The target is a PadR family transcriptional regulator from an unclassified Nonlabens, with this sequence: MSNNQLYRGSLTTIILRLLEQEGKMYGYEITQKVKEITGGRMDIKEGALYPSLHKLQTEGHLTVAAEKVENRIRKYYSLTPQGKKQTLTMLSELREYMENMQAITNPKLAF

The starting binder is a nanobody of 119 residues: EVQLVESGGGVVQPGGSLRLSCAASGSISSFDIMAWYRQAPGKQRELVALIIDSGSTTSADSVKGRFTISRVNAKDTVYLQMNSLRPEDTALYYCYMAKDRLKYDDEYWGQGTLVTVSS

Backbone model:
């Protein structure tokens, strides 16, 4: 299983978490923040990022506005009230998933 | 490679109106951001109005209530309706379209259309 397959299921949760922490971000900022947090190990591509942003927007979790950034207009994304609630739900589900996987892969079971 | 061609500029008296058009050589539905900029002689280029793909619009404070940006996707055209024109609106007006991408190489500019407001 490639790293892309492991991360693909988490991308919407990652986006929601970053926006919950940062307030608003445009797409480049999201990719740079993930790269920073993961020490360069995770590099989100446009082909994954923008469909996920669109999906979250269509589902009512994000709002979008345009702002001037340096010499270019960018679309900024931020959480709606619904998106804030969804962030809590998705983080809880992810934590439960990680706890379950940790229990299954625990070296004590190999004991 | 999309080409943008502005039209509708000209000379008008203070208080008058003009409608600028920006015709694209390709589908404007593929762009995330469409805008009008202007540049007066000796001044920095400034954003006048923008519309994003959701239909949300923003205008500079100096033109709020007087200028309205719109688009017609079926005609691949973006418009700027300029009302209550003032001498300080005299400038070369540029059409701008871009995709909101990680790279900056997906933006396009028109050649500009001149608007002169004088008595």
């Amino acid at each position: 299983m490639s790293n892309n397959q492991l991360y693909r299921g988490s991308l919407t949760t990652i986006i929601l978490r970053l926006l919950e922490q940062e307030g608003k971000m445009y797409g480049y900022e999201i990719t740079q923040k993930v790269k920073e947090i993961t020490g360069g190990r995770m590099d989100i591509k446009e082909g994954a990022l923008y469909p996920s942003l669109h999906k979250l927007q269509t589902e009512g979790h994000l709002t979008v506005a345009a702002e001037k950034v340096e010499n270019r207009i960018r679309k900024y994304y931020s959480l709606t009230p619904q998106g804030k609630k969804q962030t809590l739900t998705m983080l809880s589900e992810l934590r439960e998933y990680m706890e379950n996987m940790q229990a299954i892969t625990n070296p004590k079971l190999a004991f | 490679e999309v080409q943008l061609v502005e039209s509708g500029g000209g000379v008008v008296q203070p208080g008058g109106s003009l409608r600028l058009s920006c015709a694209a050589s390709g589908s404007i539905s593929s762009f995330d951001i469409m805008a009008w900029y202007r540049q007066a002689p000796g001044k920095q280029r400034e954003l006048v109005a923008l519309i994003i793909d959701s239909g949300s619009t923003t205008s500079a404070d100096s033109v709020k209530g007087r200028f309205t940006i719109s688009r017609v996707n079926a005609k691949d055209t973006v418009y700027l309706q300029m009302n209550s024109l003032r001498p300080e609106d005299t400038a070369l007006y540029y059409c701008y379209m871009a995709k909101d991408r990680l790279k900056y190489d997906d933006e396009y500019w028109g050649q500009g259309t001149l608007v002169t407001v004088s008595s």

The site spans a helical region of the target, including Y28, T31, E46, L49 and Y50, and strands carrying V64 to A66 and R72 to K75. The nanobody's CDR3 reaches both, while CDR1, CDR2 and nearby framework residues face the strands. Numbering is sequential along each chain, with no antibody scheme, and all mutations are in the binder. Every structure and outcome here is computed, and none has been measured.

The first mutant is I33V+A35M+D53E. In CDR1, I33 packs against target I73 and K75, and A35 grazes I73; in CDR2, D53 forms a salt bridge with K75. The calculation strongly disfavors the combination. It yields no reliable binding pose, so the loss cannot be traced to a particular contact, and the starting design remains the current lead.

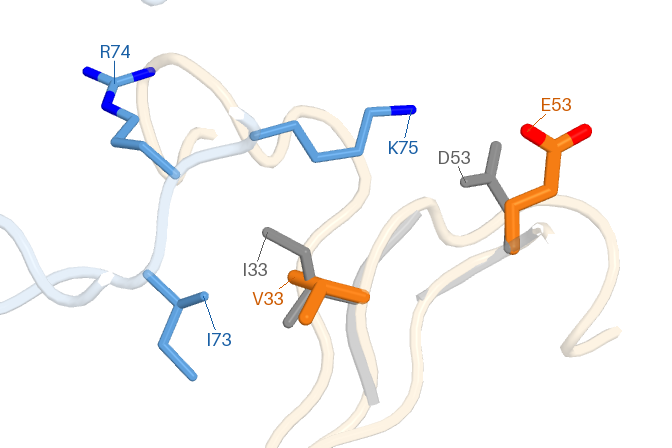
I33V and D53E near target I73, R74 and K75, with the mutant laid onto the earlier pose; old side chains are gray, new ones orange and target residues blue. The close-ups each come from a single predicted structure, whose polar contacts are dashed; the text goes by what most predictions agree on, which may be fewer bonds.

D100E lengthens a CDR3 aspartate that forms a salt bridge with target R74 and hydrogen bonds with Y50 and the K75 backbone. Predicted affinity increases, and this mutant becomes the current lead. The glutamate pairs with target K75 instead, packs against Y50, and hydrogen bonds to Y50 and Y77, although binder R101 loses its backbone bond to R74. The extra methylene probably lets the same charge reach better partners.

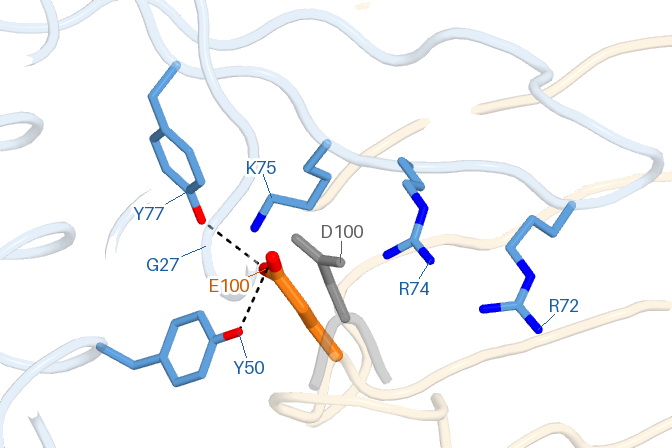
D100E among target G27, Y50, R74, K75 and Y77.

In I33M+L102Y+K103F, the residues replaced are I33, against target I73 and K75; L102, against Y28, E46 and Y50; and K103, against Y28. Predicted affinity is essentially unchanged, and the current lead stays. The tyrosine adds contacts with target T31, K45 and L49 and bonds to the I44 and E46 backbone, while F103 keeps Y28. However, M33 loses K75, as does the salt bridge from binder E100, and framework packing thins. Gains and losses may cancel.

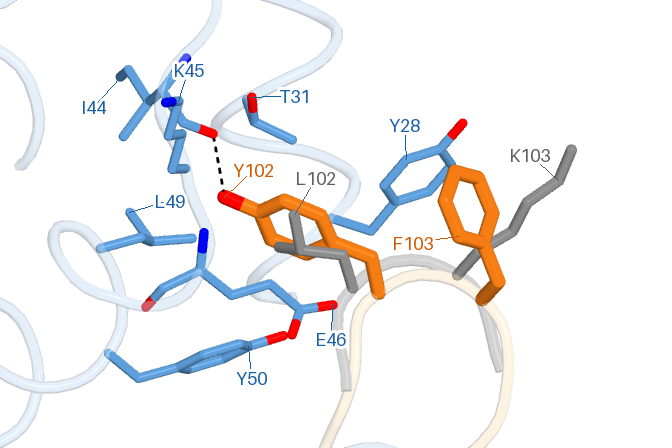
L102Y and K103F beside target Y28, T31, I44, E46, L49 and Y50.

L102W alone puts the largest aromatic side chain where leucine meets target Y28, E46 and Y50. It is disfavored by the calculation. Tryptophan reaches target T31 and K45 but gives up Y50, suggesting that its double ring fits poorly between the target's tyrosines.

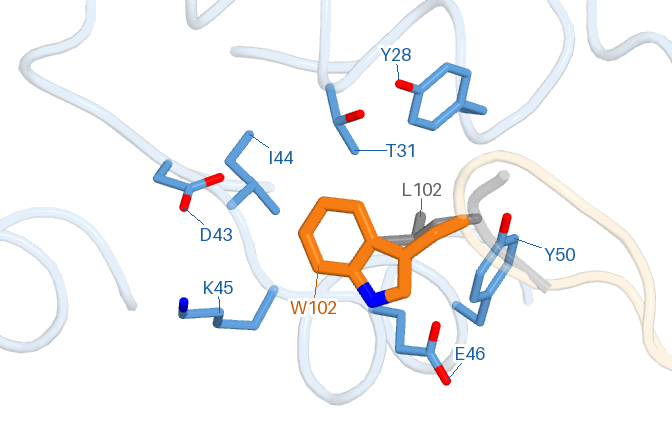
L102W with target Y28, T31, K45, E46 and Y50.

D32W+I33Q+D105L replaces a CDR1 aspartate paired with target K75, the isoleucine on I73 and K75, and a CDR3 aspartate that only brushes I73. Predicted affinity decreases sharply, and no dependable pose emerges. Removing a charge pair while making its hydrophobic neighbor polar could be responsible, but the mutations cannot be separated.

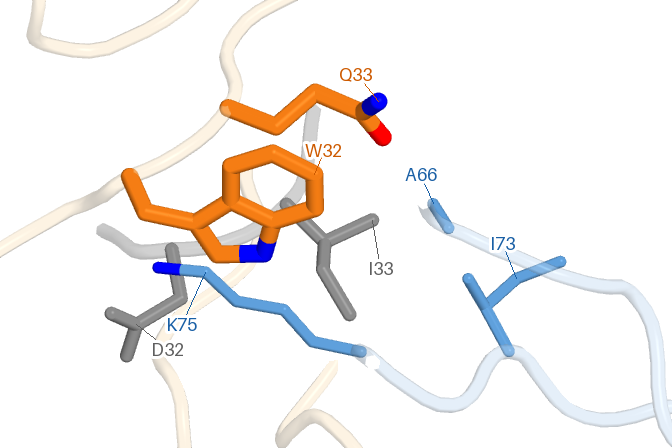
D32W and I33Q near target A66, I73 and K75.

I52M changes the CDR2 isoleucine resting on target V64 and A65. The calculation disfavors it. Methionine keeps that packing and extends to A66, but binder E100 loses its salt bridge with target K75. A flexible chain may sit less securely on this strand than a branched one, despite touching more of it.

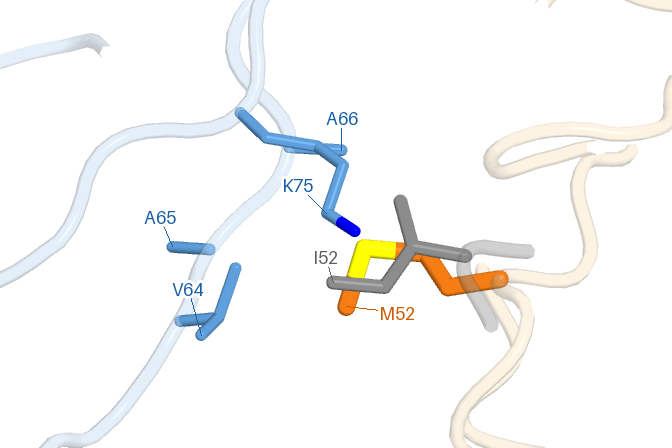
I52M over target V64, A65, A66 and K75.

E100L+L102G+D105N alters the glutamate bonded to target Y50, K75 and Y77, the leucine on Y28, E46 and Y50, and the aspartate at the edge of I73. The result is a large decrease in predicted affinity. L100 still packs on target Y50 and K75 but cannot make the polar bonds, and G102 offers only a backbone bond to E46. A new bond from N105 to the I73 backbone apparently cannot offset these losses.

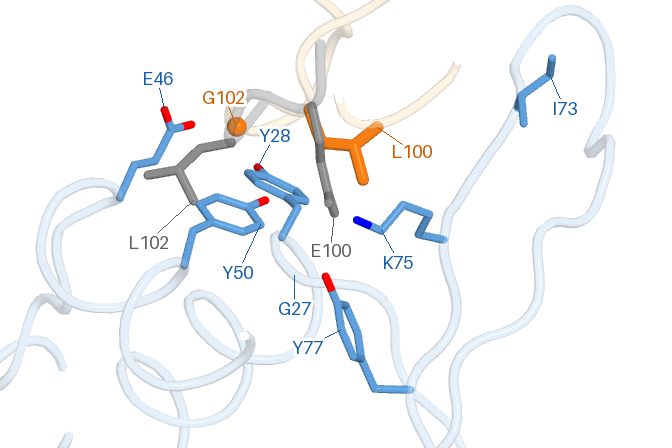
L102G and E100L facing target Y28, E46, Y50, K75 and Y77.

In D32S+I52V+D105Y, the old residues are the aspartate paired with target K75, the isoleucine on V64 and A65, and the aspartate near I73. This mutant is disfavored by the calculation. Serine scarcely reaches K75, valine packs only on A66, and the tyrosine bonds to the K75 backbone. Binder I33 and E100 also lose their interactions with K75, so a loosened grip on that lysine is a plausible cause.

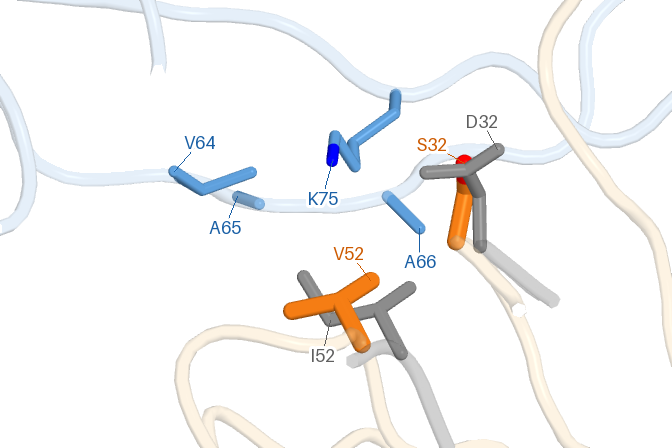
I52V and D32S beside target V64, A65, A66 and K75.

L102I moves the branch point of the leucine that contacts target Y28, E46 and Y50. Predicted affinity decreases. Isoleucine retains those partners and adds L49 and a backbone bond to E46, so the contacts do not explain the result. Branching next to the backbone may strain the loop.

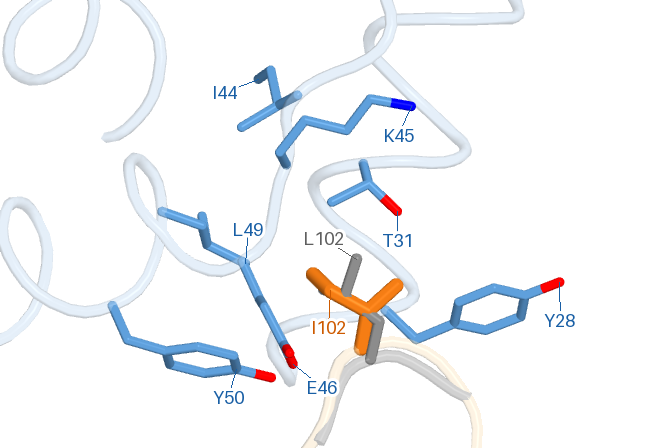
L102I among target Y28, E46, L49 and Y50.

I33L+K103T+Y104N replaces side chains that pack on target I73 and K75, pack on Y28, and lightly touch R72, respectively. The calculation disfavors the set. L33 keeps only I73, T103 trades Y28 packing for a backbone bond to R72, and N104 remains marginal. With binder E100 also losing its salt bridge, several small losses may add up.

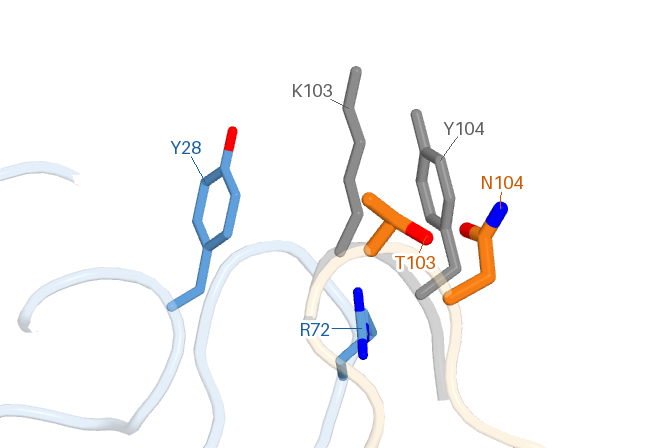
K103T and Y104N near target Y28 and R72.

I52L+R101Y+Y104E changes the isoleucine on target V64 and A65, an arginine that forms a salt bridge with E46, and the tyrosine skimming R72. Here predicted affinity decreases. Leucine shifts off V64 toward A66 and K75, Y101 packs on E46 without a complementary charge, and E104 finds no lasting partner. Losing the charge pairs of both binder R101 and E100 may contribute.

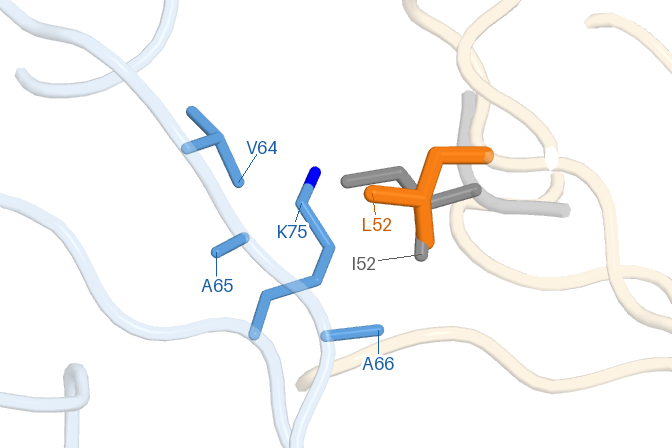
I52L against target V64, A65, A66 and K75.

S54N+L102F+D105H combines changes to a CDR2 serine barely reaching target Q57 and V64, the leucine on Y28, E46 and Y50, and the aspartate near I73. It is favored by the calculation and becomes the current lead, retaining D100E. Phenylalanine packs against target Y28, T31, K45, E46, L49 and Y50, while N54 and H105 hydrogen bond to the backbones of V64 and I73. A single ring seems to fill the helical pocket without losing Y50 as tryptophan did, though the new hydrogen bonds may share the credit.

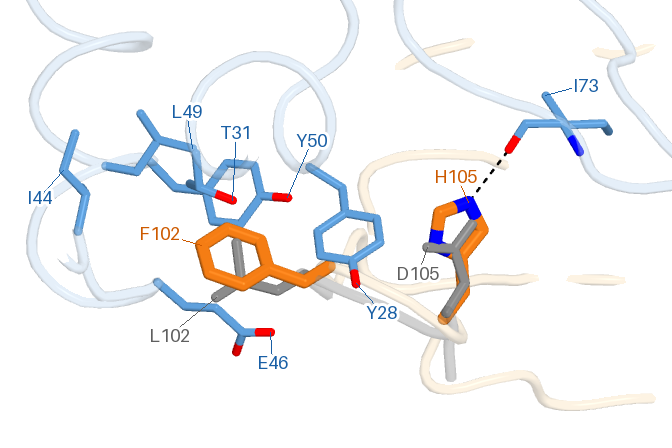
L102F and D105H with target Y28, T31, E46, L49, Y50 and I73.

L50F+I52L+F102L alters the CDR2 leucine on target A66 and I73 and the isoleucine on V64 and A65, and removes the ring from the helical pocket. Predicted affinity decreases relative to the current lead. Binder F50 keeps the same partners, but L52 slides to A66 and K75, and L102 loses T31, K45 and L49. The pattern supports phenylalanine at 102 and isoleucine at 52 without isolating either.

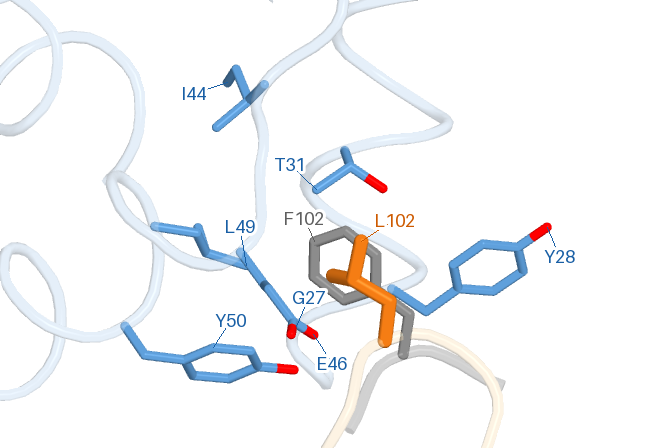
F102L among target Y28, T31, E46, L49 and Y50.

D32H+L50F+N54H replaces the aspartate paired with target K75, the leucine on A66 and I73, and the asparagine bonded to the V64 backbone. The calculation shows no clear preference, so the current lead is kept. Binder H32 leaves K75 to pack on the target's H54, the other new residues preserve their predecessors' contacts, and the framework gains hydrogen bonds to target N71. The salt bridge from position 32 thus appears dispensable when other contacts compensate.

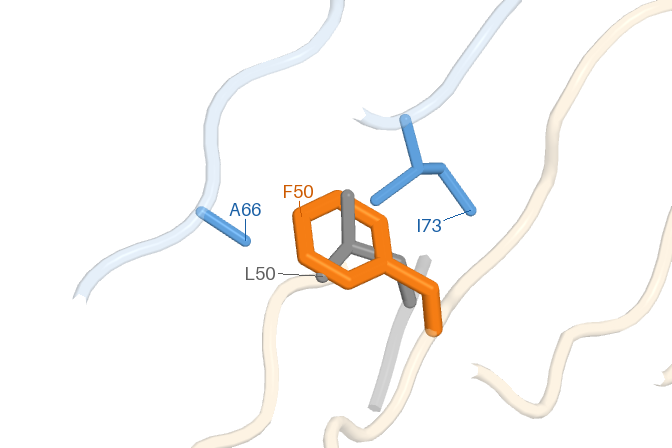
L50F beside target A66 and I73.

I52Y+D53Y+Y104G acts on the isoleucine over target V64 and A65, the aspartate paired with K75, and the tyrosine now packed on R72. This mutant is heavily disfavored by the calculation, which cannot place it with confidence. Adjacent tyrosines may crowd the strand, and glycine may loosen CDR3, but without a pose these remain conjectures.

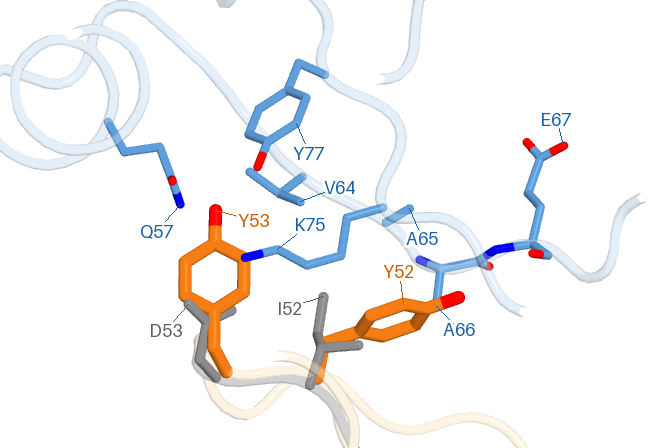
I52Y and D53Y near target Q57, V64, A66 and K75, with the mutant laid onto the earlier pose.

In S56T+A98M+K103L, neither S56 in CDR2 nor A98 in CDR3 has a persistent target contact, while K103 packs on target Y28 and bonds through its backbone to R74. Predicted affinity increases, making this the current lead. T56 still makes no steady contact, M98 grazes I73, and L103 keeps Y28 while its backbone bond moves to R72. Binder D53 gains a hydrogen bond to target Q57, and N54 exchanges its backbone bond for packing on V64. Leucine may suit a surface near several basic residues better than lysine does, though indirect effects of the other mutations are also possible.

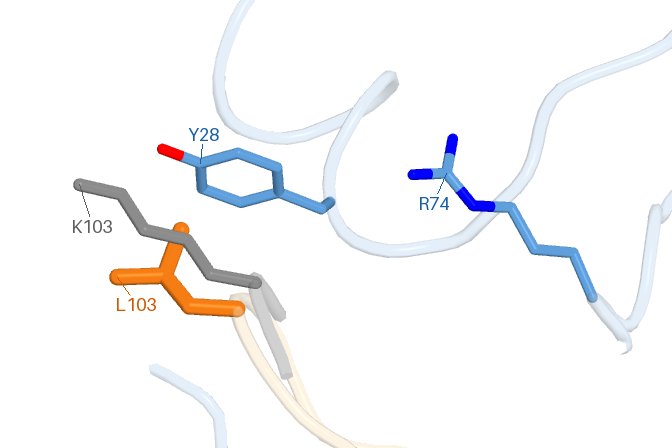
K103L next to target Y28 and R74.

The best design overall carries S54N+S56T+A98M+D100E+L102F+K103L+D105H. The calculation favors it far above the start, with moderate confidence in its interface. Its sequence is: EVQLVESGGGVVQPGGSLRLSCAASGSISSFDIMAWYRQAPGKQRELVALIIDNGTTTSADSVKGRFTISRVNAKDTVYLQMNSLRPEDTALYYCYMMKERFLYHDEYWGQGTLVTVSS

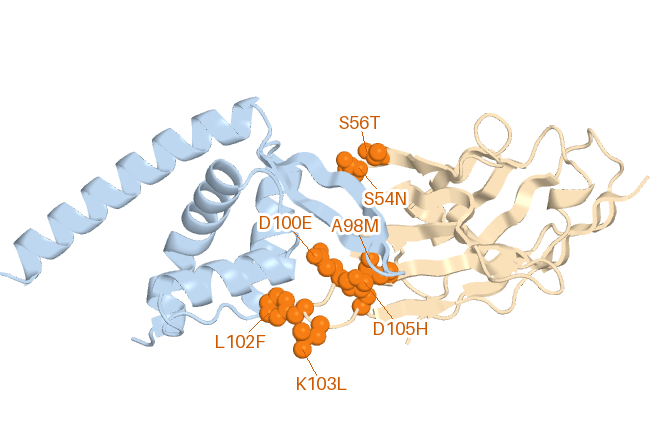
The whole final complex, with the target pale blue, the binder pale orange and side chains that differ from the start as orange spheres.

For this target, the predictions favor an interface centered on CDR3. Glutamate at binder position 100, the only gain shown in isolation, reaches target Y50 and Y77. Position 102 appears best served by phenylalanine in the pocket lined by target Y28, T31, L49 and Y50; tyrosine is tolerated in combination, whereas tryptophan and isoleucine each lower predicted affinity. The favored designs also keep arginine at 101 beside target E46, and the best has leucine at 103 against Y28 and histidine at 105 bonded to the I73 backbone.

Along the strands, the predictions favor hydrophobic residues at binder positions 33, 50 and 52 covering target I73 and V64 to A66, with aspartates at 32 and 53 near K75. Every mutant that replaces I52 or D53 is disfavored, although only I52M was tested alone. The calculation argues against stripping the side chains' polar bonds at 100 and packing at 102 together, and against adding bulk merely to gain contacts, since touching more of the target does not reliably raise predicted affinity.